The target is a Maf-like protein from Leptospira, possibly one domain of it, and the binder is a 74-residue minibinder.

Target sequence: MEYLKRICLSKLGTRSKDEFLISCDTIVVQENSILQKPKNFLEAVEMLERLSGKTHKVASGLGIYYKGLERFAFEFSQVHFRSWNHKQIREYVEKYSPFDKAGSYGVQDKEGPVRSFDGSYTNILGFPIRTFFQYHEFWKKYLKGN

Starting binder: MRIQIIVNGKPVVEVPPSSKPEEVANPLKKLLEVIKELDENPKDNPEKIKRFFQLLGYFLAKEAGEGFKVTVNF

Backbone model:
């Protein structure tokens, strides 16, 4: 998780006084390996073949900056993939062009490889909403407890 | 001050600095409802996802108050 923390905090930037900054970044984790964004069509197909018919984890990081305070947390969800053959995978990659997405897929794709999930849909989408509410209670007290 | 939620480098929600979330009577309650709907029944995702980000923007505006720019980067 140090990798995800570094990326999320770097996306906050150094903006200042009157900014409330939230950064999110999402990784796909299979068997202790992080699946990056695919470089091309072939890599996307190979990545989806690795995930096909299996369960993997999605981790979304949450970085928050407010009045000089910086915080990071993360949230896991499990994603269960359909069992797809090579042709089905290739058709998906051609139709949805998932080259900007970790794991080569988007949970929101109507005809996509996700069969079901455990945890938070918005976390898999890219916003760790349950973790955000935990942190909201924390920094909310700080704002009021002056 | 304004609120921006940026997904994959593109703004998804923007609340103008002069806008008040007062006309959203209970943004937290409505936000929790949409979260539950997405978790339990993800059909019609495009409209529910848009509504999720809108309600998130209103909630953040209310919590941050006027005078803050809210930016969410993915």
């Amino acid at each position: 998780m140090e990798y995800l923390k570094r990326i999320c905090l770097s996306k906050l930037g150094t903006r200042s006084k009157d900014e409330f900054l939230i950064s999110c970044d999402t990784i796909v984790v299979q068997e202790n390996s992080i699946l990056q964004k695919p470089k091309n069509f072939l890599e996307a197909v190979e990545m989806l073949e690795r995930l096909s018919g299996k369960t993997h984890k999605v981790a979304s990081g949450l970085g928050i900056y407010y009045k000089g305070l910086e915080r990071f947390a993360f949230e896991f969800s499990q994603v269960h993939f359909r069992s797809w053959n090579h042709k089905q995978i290739r058709e998906y990659v051609e139709k949805y062009s998932p080259f900007d997405k970790a794991g080569s897929y988007g949970v929101q794709d109507k005809e996509g490889p996700v069969r079901s999930f455990d945890g938070s849909y918005t976390n898999i989408l890219g916003f760790p909403i349950r973790t955000f509410f935990q942190y909201h209670e924390f920094w909310k007290k700080y704002l009021k407890g002056n | 001050m304004r609120i921006q939620i940026i997904v994959n480098g593109k703004p998804v929600v923007e609340v103008p600095p002069s806008s008040k979330p007062e006309e959203v009577a209970n943004p937290l309650k409505k936000l929790l409802e949409v979260i539950k709907e997405l978790d339990e029944n993800p059909k019609d995702n495009p409209e529910k996802i848009k509504r999720f980000f809108q309600l998130l923007g209103y909630f953040l505006a209310k919590e941050a108050g006027e005078g803050f720019k809210v930016t969410v980067n993915f």

The structures and the verdicts on binding below were all computed; no experiment stands behind any of them.

The site on the target combines an exposed strand edge with a greasy helical surface. The strand runs from E19 to T26, with D18 just before it. Beside it lie the loop residues G126 and F127 and the helical residues Y121, L125, I129, F132, F133, H136, W139 and L143. Charged residues, including K11, R82, D100 and R130, sit around this surface.

The starting binder met the site with two helices and its C-terminal strand. In helix 1, L28 and L32 packed on target F133, I35 on I129, and L38 on Y121, while D39 paired with R130. In helix 2, I49, F52, F53, L56, F59 and L60 covered much of the greasy surface, and E63 hydrogen-bonded to H136. Binder residues K69, T71 and N73 made backbone hydrogen bonds along the target strand. The binder's first strand, residues 2 to 7, was largely unused.

The first mutant was L31Y/F52S/F68W/K69R. In the parent sequence, L31 only grazed target F133, F52 packed on T122, F127 and I129, F68 packed on D18, Y66 and K67, and K69 made backbone hydrogen bonds to D18 and F20. The combination is predicted to be strongly deleterious, and the parent was kept. The model reached no reliable placement for the mutant, so its contacts cannot be read. One plausible contributor is F52S, which puts a small polar side chain where an aromatic ring had covered greasy residues, but the four changes were not separated.

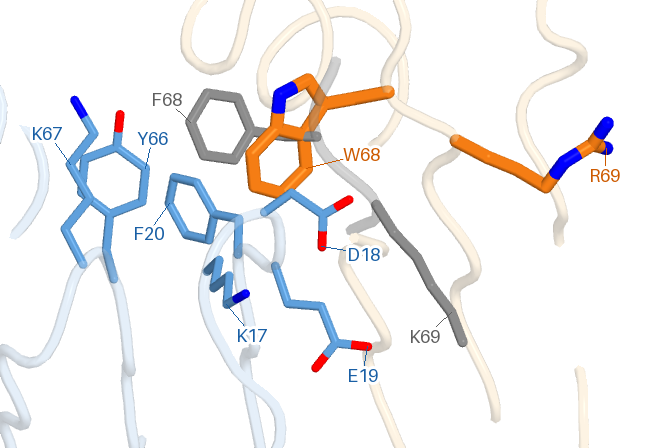
Close-up of F68W and K69R laid onto the earlier design's pose, with the old side chains gray, the new ones orange and target residues including D18, E19, F20 and Y66 blue. Dashes in these pictures mark polar contacts in a single prediction; the description keeps to bonds found in a majority of the models.

Next came Q4R/V7I/P42F/N45S. Q4 and V7, both in the first strand, had no steady target contact; P42, in the loop between the helices, packed on Y121, and N45 only brushed Y121. Predicted binding was much stronger, and this mutant became the parent sequence. The binder shifted on the target. R4 now made backbone hydrogen bonds to F20 and I22 and a salt bridge with E19, I7 packed on G126 and F127, and F42 reached V114, F117 and Y121. S45 touched nothing steadily. M1 gained F20, Y66 and L143, while K69 gave up its backbone bonds to D18 and F20. The opposite charges of R4 and E19 probably suit each other, though the gain belongs to the group of changes.

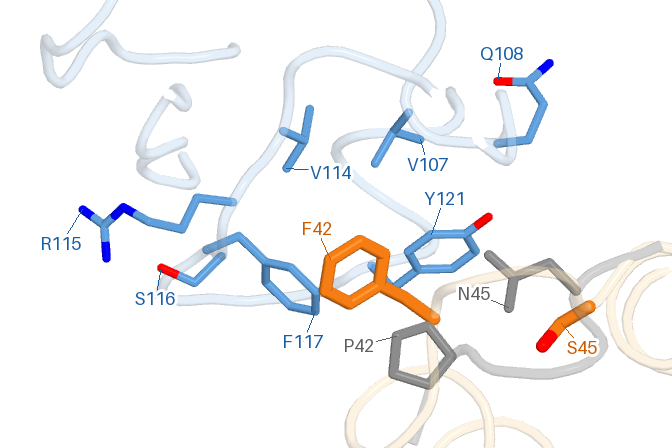
Close-up of P42F and N45S, with target residues V107, Q108, V114, R115, S116, F117 and Y121.

L31V/L56Y/E63D/F74D was tried on that new parent. There, L31 packed on target F133, L56 on F127 and F132, and F74 on L125, while E63 hydrogen-bonded to H136 and packed on W139. The mutant is predicted to be strongly deleterious, so the parent stayed in place. No dependable pose emerged. F74D would set a negative charge against greasy L125, a likely liability, but its share of the loss is unknown.

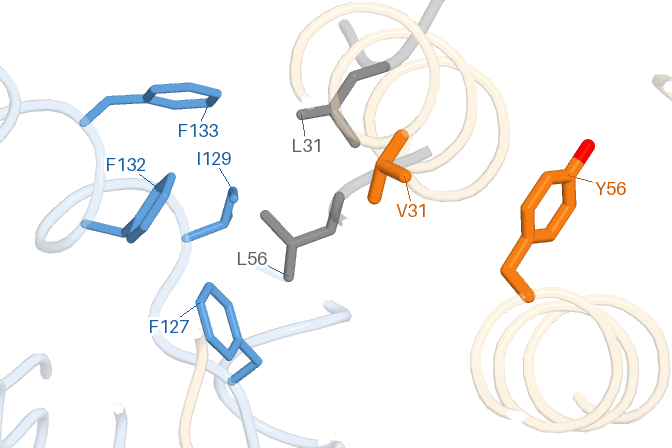
Close-up of L56Y and L31V laid onto the earlier design's pose, with target residues F127, I129, F132 and F133.

Y58L changed a helix 2 residue that had no steady contact with the target. Predicted binding was essentially unchanged, and the change was not carried forward. L58 made no steady contact either, which fits a position that does not face the target.

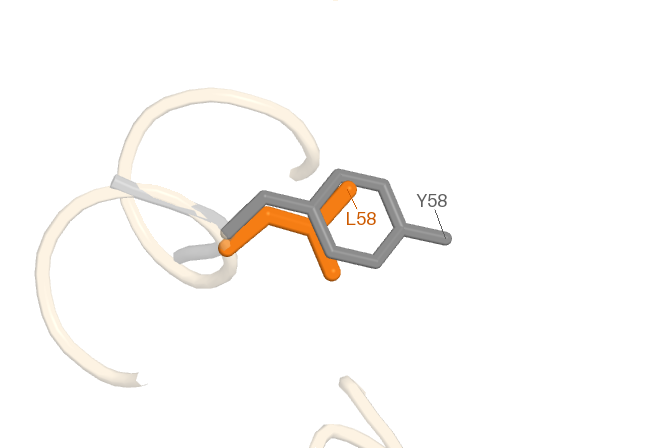
Close-up of Y58L, where no target residue is close enough to be drawn.

R2Y altered the first strand, where R2 made backbone hydrogen bonds to target D18 and F20 and its side chain packed on E19. The change is predicted to be neutral, and the parent sequence was retained. Y2 kept both backbone bonds but lost the packing on E19, and L31 no longer packed on F133. The likely reason for the tolerance is that the retained bonds come from the backbone, which both residues share.

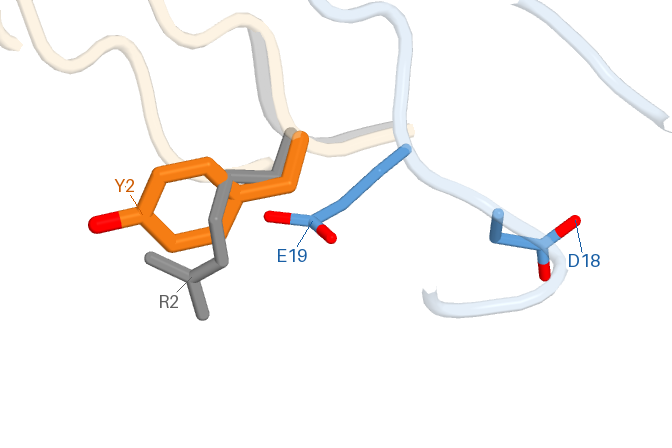
Close-up of R2Y, with target residues D18 and E19.

K10M replaced a lysine in the second strand that came only loosely near target D100. Predicted binding was much weaker, and the change was dropped. M10 did gain packing on L125 and G126, I7 gained C24, and D39 regained its salt bridge with R130. Against that, N8 lost its hydrogen bond to the backbone of T26, and F74 lost L125. Removing a positive charge near an acidic residue may have contributed, but the contacts do not fully account for so large a drop.

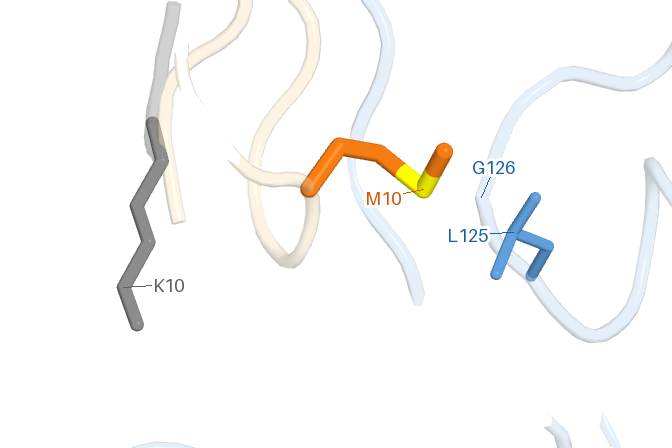
Close-up of K10M with the old binder laid onto the new pose, with target residues L125 and G126.

L28M/K43I/I49V/L56V was largely a reshaping of greasy side chains. L28 packed on target F133, I49 on Y121 and L125, and L56 on F127 and F132; K43, in the loop, sat near the like-charged R82. Together the changes are predicted to be very harmful, and the parent remained unchanged. The mutant's placement was too uncertain to interpret. I49V and L56V both shorten side chains that filled the interface, which may have left it less well packed, though neither was tested alone.

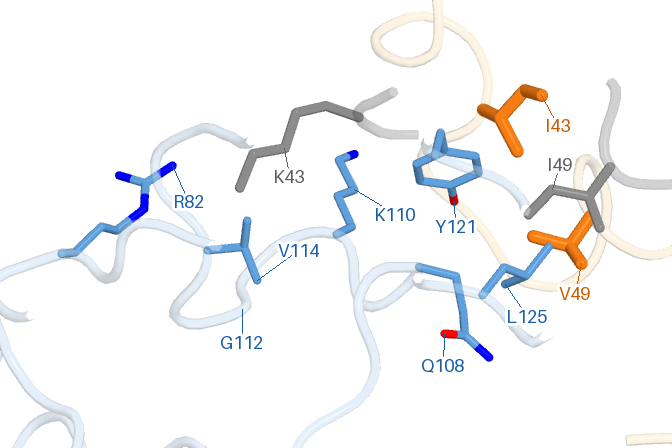
Close-up of K43I and I49V laid onto the earlier design's pose, with target residues including R82, V114, Y121 and L125.

L38D went into helix 1, where L38 packed on target Y121. Predicted binding was greatly reduced, and leucine was kept. D38 made no steady target contact. Nearby, F42 lost V114 and F117, and I49 lost Y121. A charged aspartate is probably a poor replacement for a greasy side chain beside an aromatic ring.

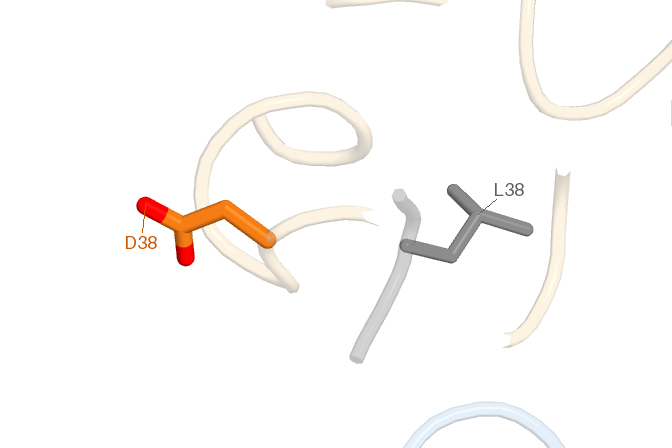
Close-up of L38D with the old binder laid onto the new pose, where no target residue is close enough to be drawn.

R4A/I7L/L31K/E63D came next. R4 held its salt bridge with target E19 and backbone bonds to F20 and I22, I7 packed on G126 and F127, L31 packed on F133, and E63 hydrogen-bonded to H136. The mutant is predicted to be strongly deleterious and was not carried forward. Again the model gave no trustworthy pose. R4A removes the charge that paired with E19, a reasonable suspect, but the four changes cannot be ranked against one another.

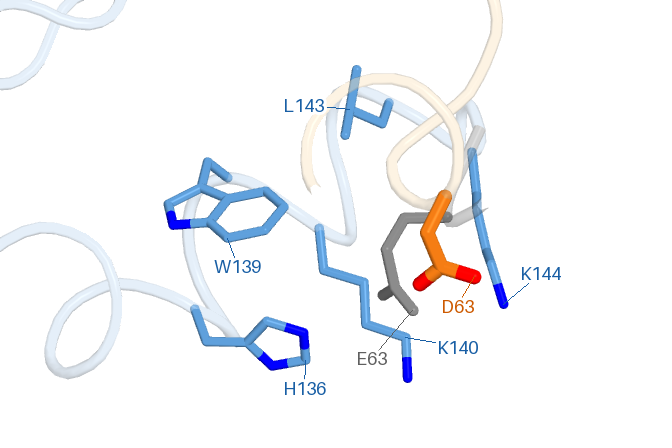
Close-up of E63D laid onto the earlier design's pose, with target residues H136, W139, K140, L143 and K144.

In M1Q/E23D/L32K/L60I, M1 had packed on target F20, Y66 and L143, L32 on F133, and L60 on F132 and W139; E23 had no steady contact. Predicted binding was weaker, and the parent sequence stood. Q1 kept only slight contact with D18 and Y66, and K32 had none that was steady. I60 preserved both of L60's contacts, and D23 remained clear of the target. The polar replacements at positions 1 and 32 probably suit their greasy surroundings less well, but their effects were not isolated.

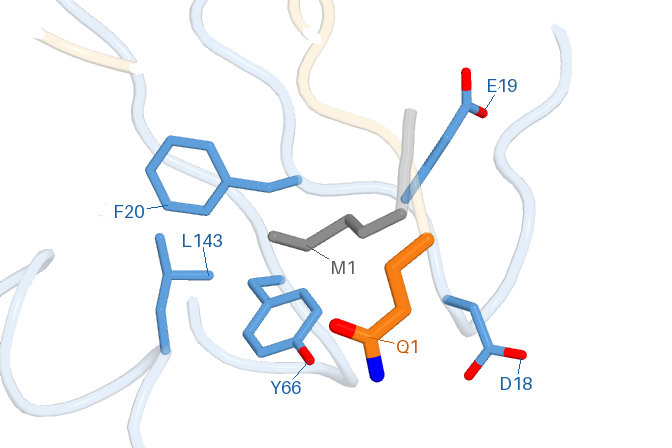
Close-up of M1Q, with target residues D18, E19, F20, Y66 and L143.

I3V/R4V/I35E/D44K combined changes in the first strand, helix 1 and the loop. I3 packed on target F20 and L143, R4 paired with E19, I35 packed on I129, and D44 formed a salt bridge with K110. The group is predicted to be deleterious, so none of it was kept. V3 held F20 but lost L143. V4 kept its backbone bonds and its packing on L21 but lost E19. E35 added a salt bridge with R130, while K44 lost K110. Losing two opposite-charge pairs may have outweighed gaining one at position 35, although the combination leaves this uncertain.

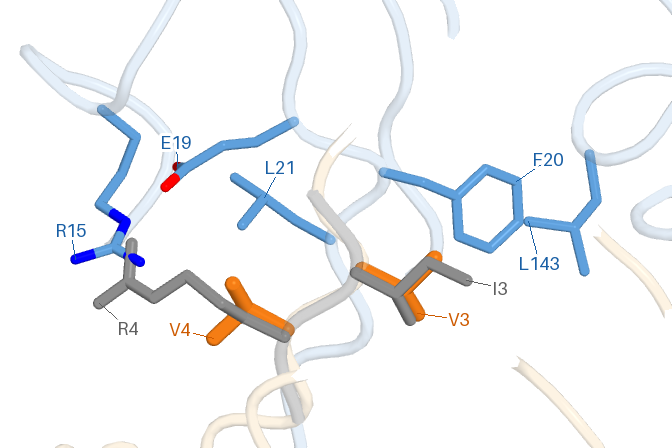
Close-up of R4V and I3V, with target residues R15, E19, F20, L21 and L143.

G9L changed the turn after the first strand, where G9 lightly touched target K11 and D25. Predicted binding was much weaker, and the glycine was restored. The pose moved, and L9 found no steady contact. L60 gained I22 and D39 gained R130, but M1 lost F20 and L143, and I3 lost L143. Leucine's added bulk may not be accommodated here.

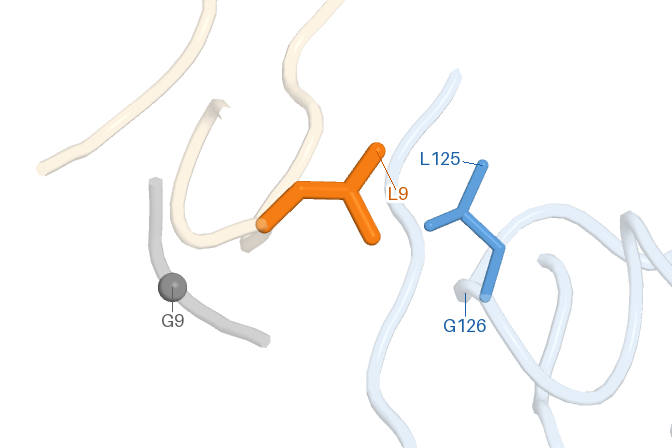
Close-up of G9L with the old binder laid onto the new pose, with target residues L125 and G126.

I3R tested the first strand again, at the residue packing on target F20 and L143. The change is predicted to be harmful, and the parent was kept. R3 had no steady target contact, and the pose shifted. M1 lost F20, Y66 and L143, despite new contacts from L60 to I22, from D39 to R130 and from the K69 backbone to F20. A charged arginine is probably a poor match for the greasy spot that isoleucine had occupied.

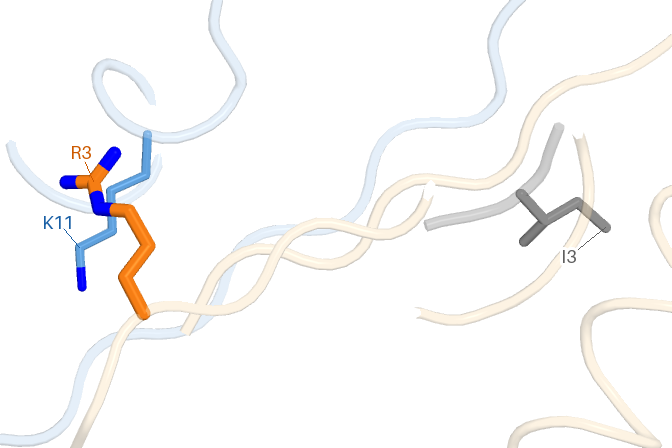
Close-up of I3R with the old binder laid onto the new pose, with target residue K11.

P16T changed a second-strand residue with no steady target contact. Predicted binding was improved, and P16T joined the parent sequence. T16 itself still touched nothing steadily. Elsewhere, I35 gained packing on F133 and E63 on H136, while M1 lost F20 and A64 lost L143. These small exchanges do not clearly explain the gain.

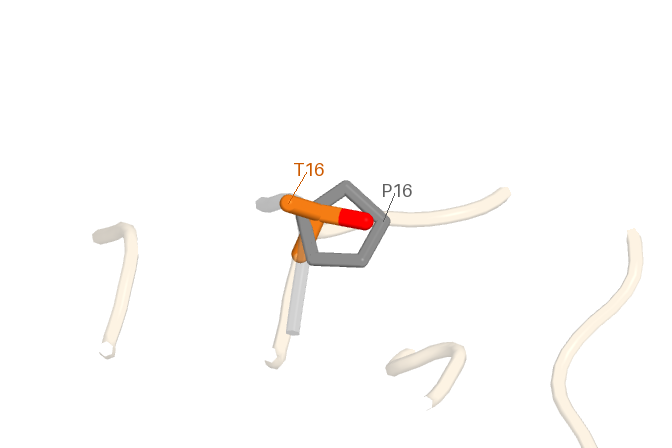
Close-up of P16T, where no target residue is close enough to be drawn.

Y58L was then repeated on this newer parent, where Y58 again had no steady target contact. The result is predicted to be neutral, and tyrosine stayed. L58 also remained clear of the target. E63 lost its packing on H136, with no appreciable effect on the prediction.

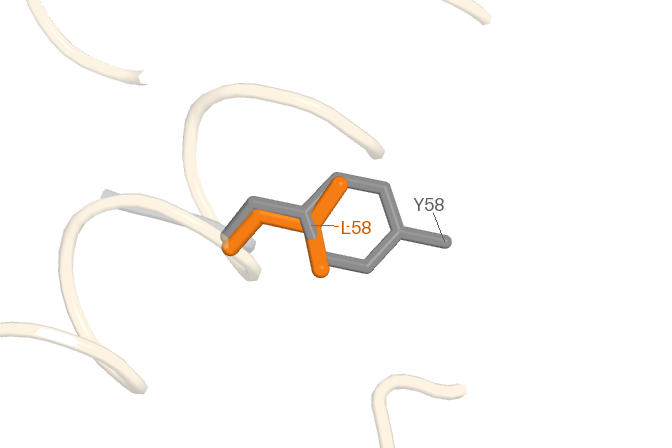
Close-up of Y58L in the newer parent, where no target residue is close enough to be drawn.

R2M/I6V/F52Q/F53E reached into both the first strand and helix 2. R2 and I6 made backbone hydrogen bonds along the target strand, and I6 also packed on L21. F52 packed on T122, F127 and I129, and F53 on L125. Predicted binding was greatly reduced, and the parent sequence was left as it was. The mutant could not be placed with confidence. Replacing two aromatic residues with polar glutamine and charged glutamate probably weakened the greasy contact, though the two strand changes came with them.

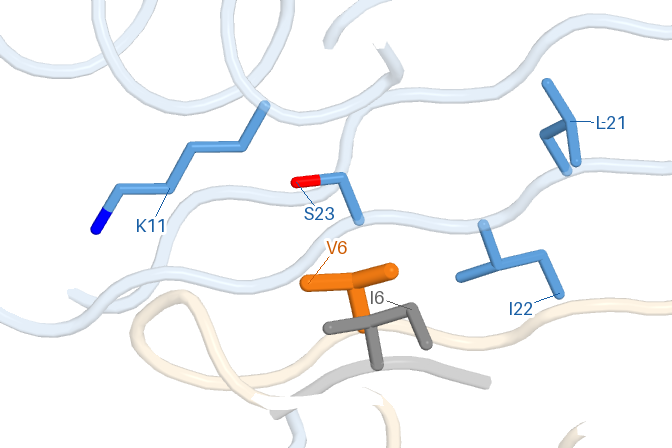
Close-up of I6V, with target residues K11, L21, I22 and S23.

I5A trimmed a single first-strand side chain that packed on target I22 and F127. It is predicted to be strongly deleterious, and isoleucine was retained. No confident placement was found for the mutant. Alanine is much smaller, so it probably fills the space between those two residues poorly.

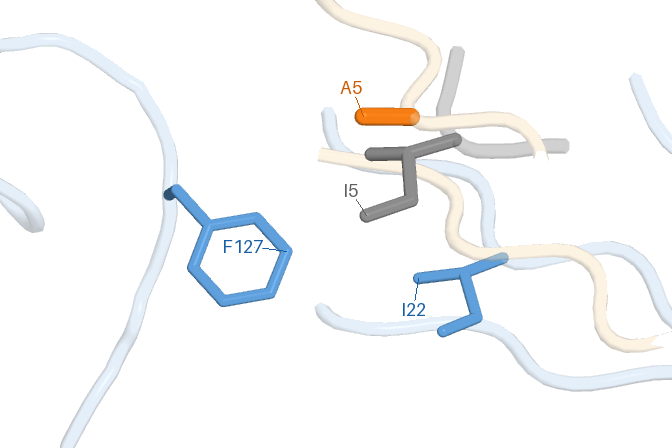
Close-up of I5A laid onto the earlier design's pose, with target residues I22 and F127.

D44Y changed a loop residue that, in this parent, had no steady target contact. Predicted binding was much weaker, and aspartate was kept. The mutant's pose was unreliable, and the parent's contacts offer no clear explanation for a loss of this size.

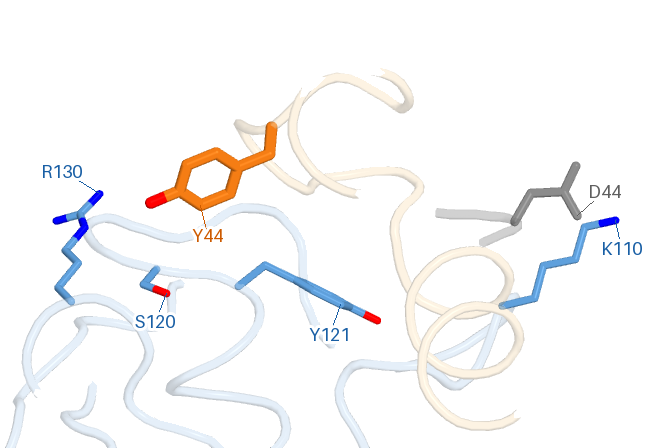
Close-up of D44Y laid onto the earlier design's pose, with target residues K110, S120, Y121 and R130.

The best design overall was therefore the parent carrying Q4R, V7I, P42F, N45S and P16T, predicted to bind far better than the starting binder.

Final binder: MRIRIIINGKPVVEVTPSSKPEEVANPLKKLLEVIKELDENFKDSPEKIKRFFQLLGYFLAKEAGEGFKVTVNF

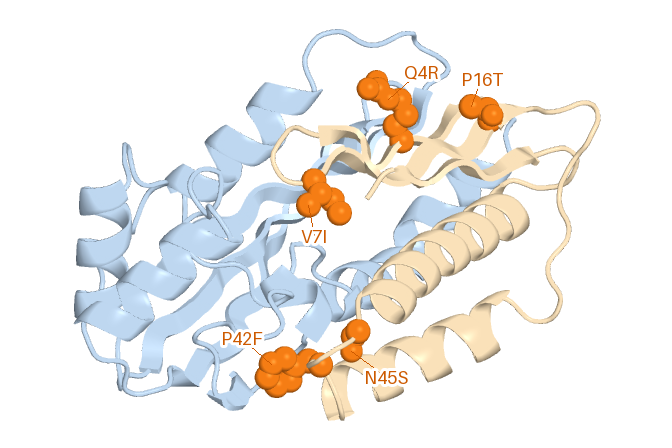
The whole final complex, with the target pale blue, the binder pale orange and the side chains that differ from the start shown as orange spheres.

For this target, the predictions favor a binder whose first strand pairs with the exposed strand edge while two helices cover the greasy surface beside it. Along that first strand, the backbone bonds of residues 2, 4, 6 and 8 meet target residues D18 to C24. I5 needs to stay large and greasy against I22 and F127; cutting it to alanine was very costly in the model. Position 3 also favors a greasy residue: arginine alone was harmful, and valine appeared only within a harmful group. Arginine at position 4 fits acidic E19, and both groups that removed it did worse, though neither isolates its value. Position 2 is more forgiving, since tyrosine was neutral there.

On the helices, L38 is the clearest requirement, because aspartate alone was strongly harmful beside Y121. Greasy side chains at 28, 31, 32, 49, 52, 53, 56 and 59 cover Y121, L125, F127, I129, F132 and F133. Every group that disturbed these positions did worse, but none shows how much any one residue matters. F42 extends this cover to V114 and F117, and E63 offers a hydrogen bond to H136. Charged or polar side chains facing the greasy patch are best avoided, with position 35 less settled: glutamate there reached R130, but only within a harmful group.

The turn and loops deserve the same care. The predictions favor glycine at 9, lysine at 10 and aspartate at 44, even though their direct contacts are slight or absent. Position 58 tolerates leucine, while the benefit of threonine at 16 shows that a residue away from the target can still matter, for reasons the contacts leave open.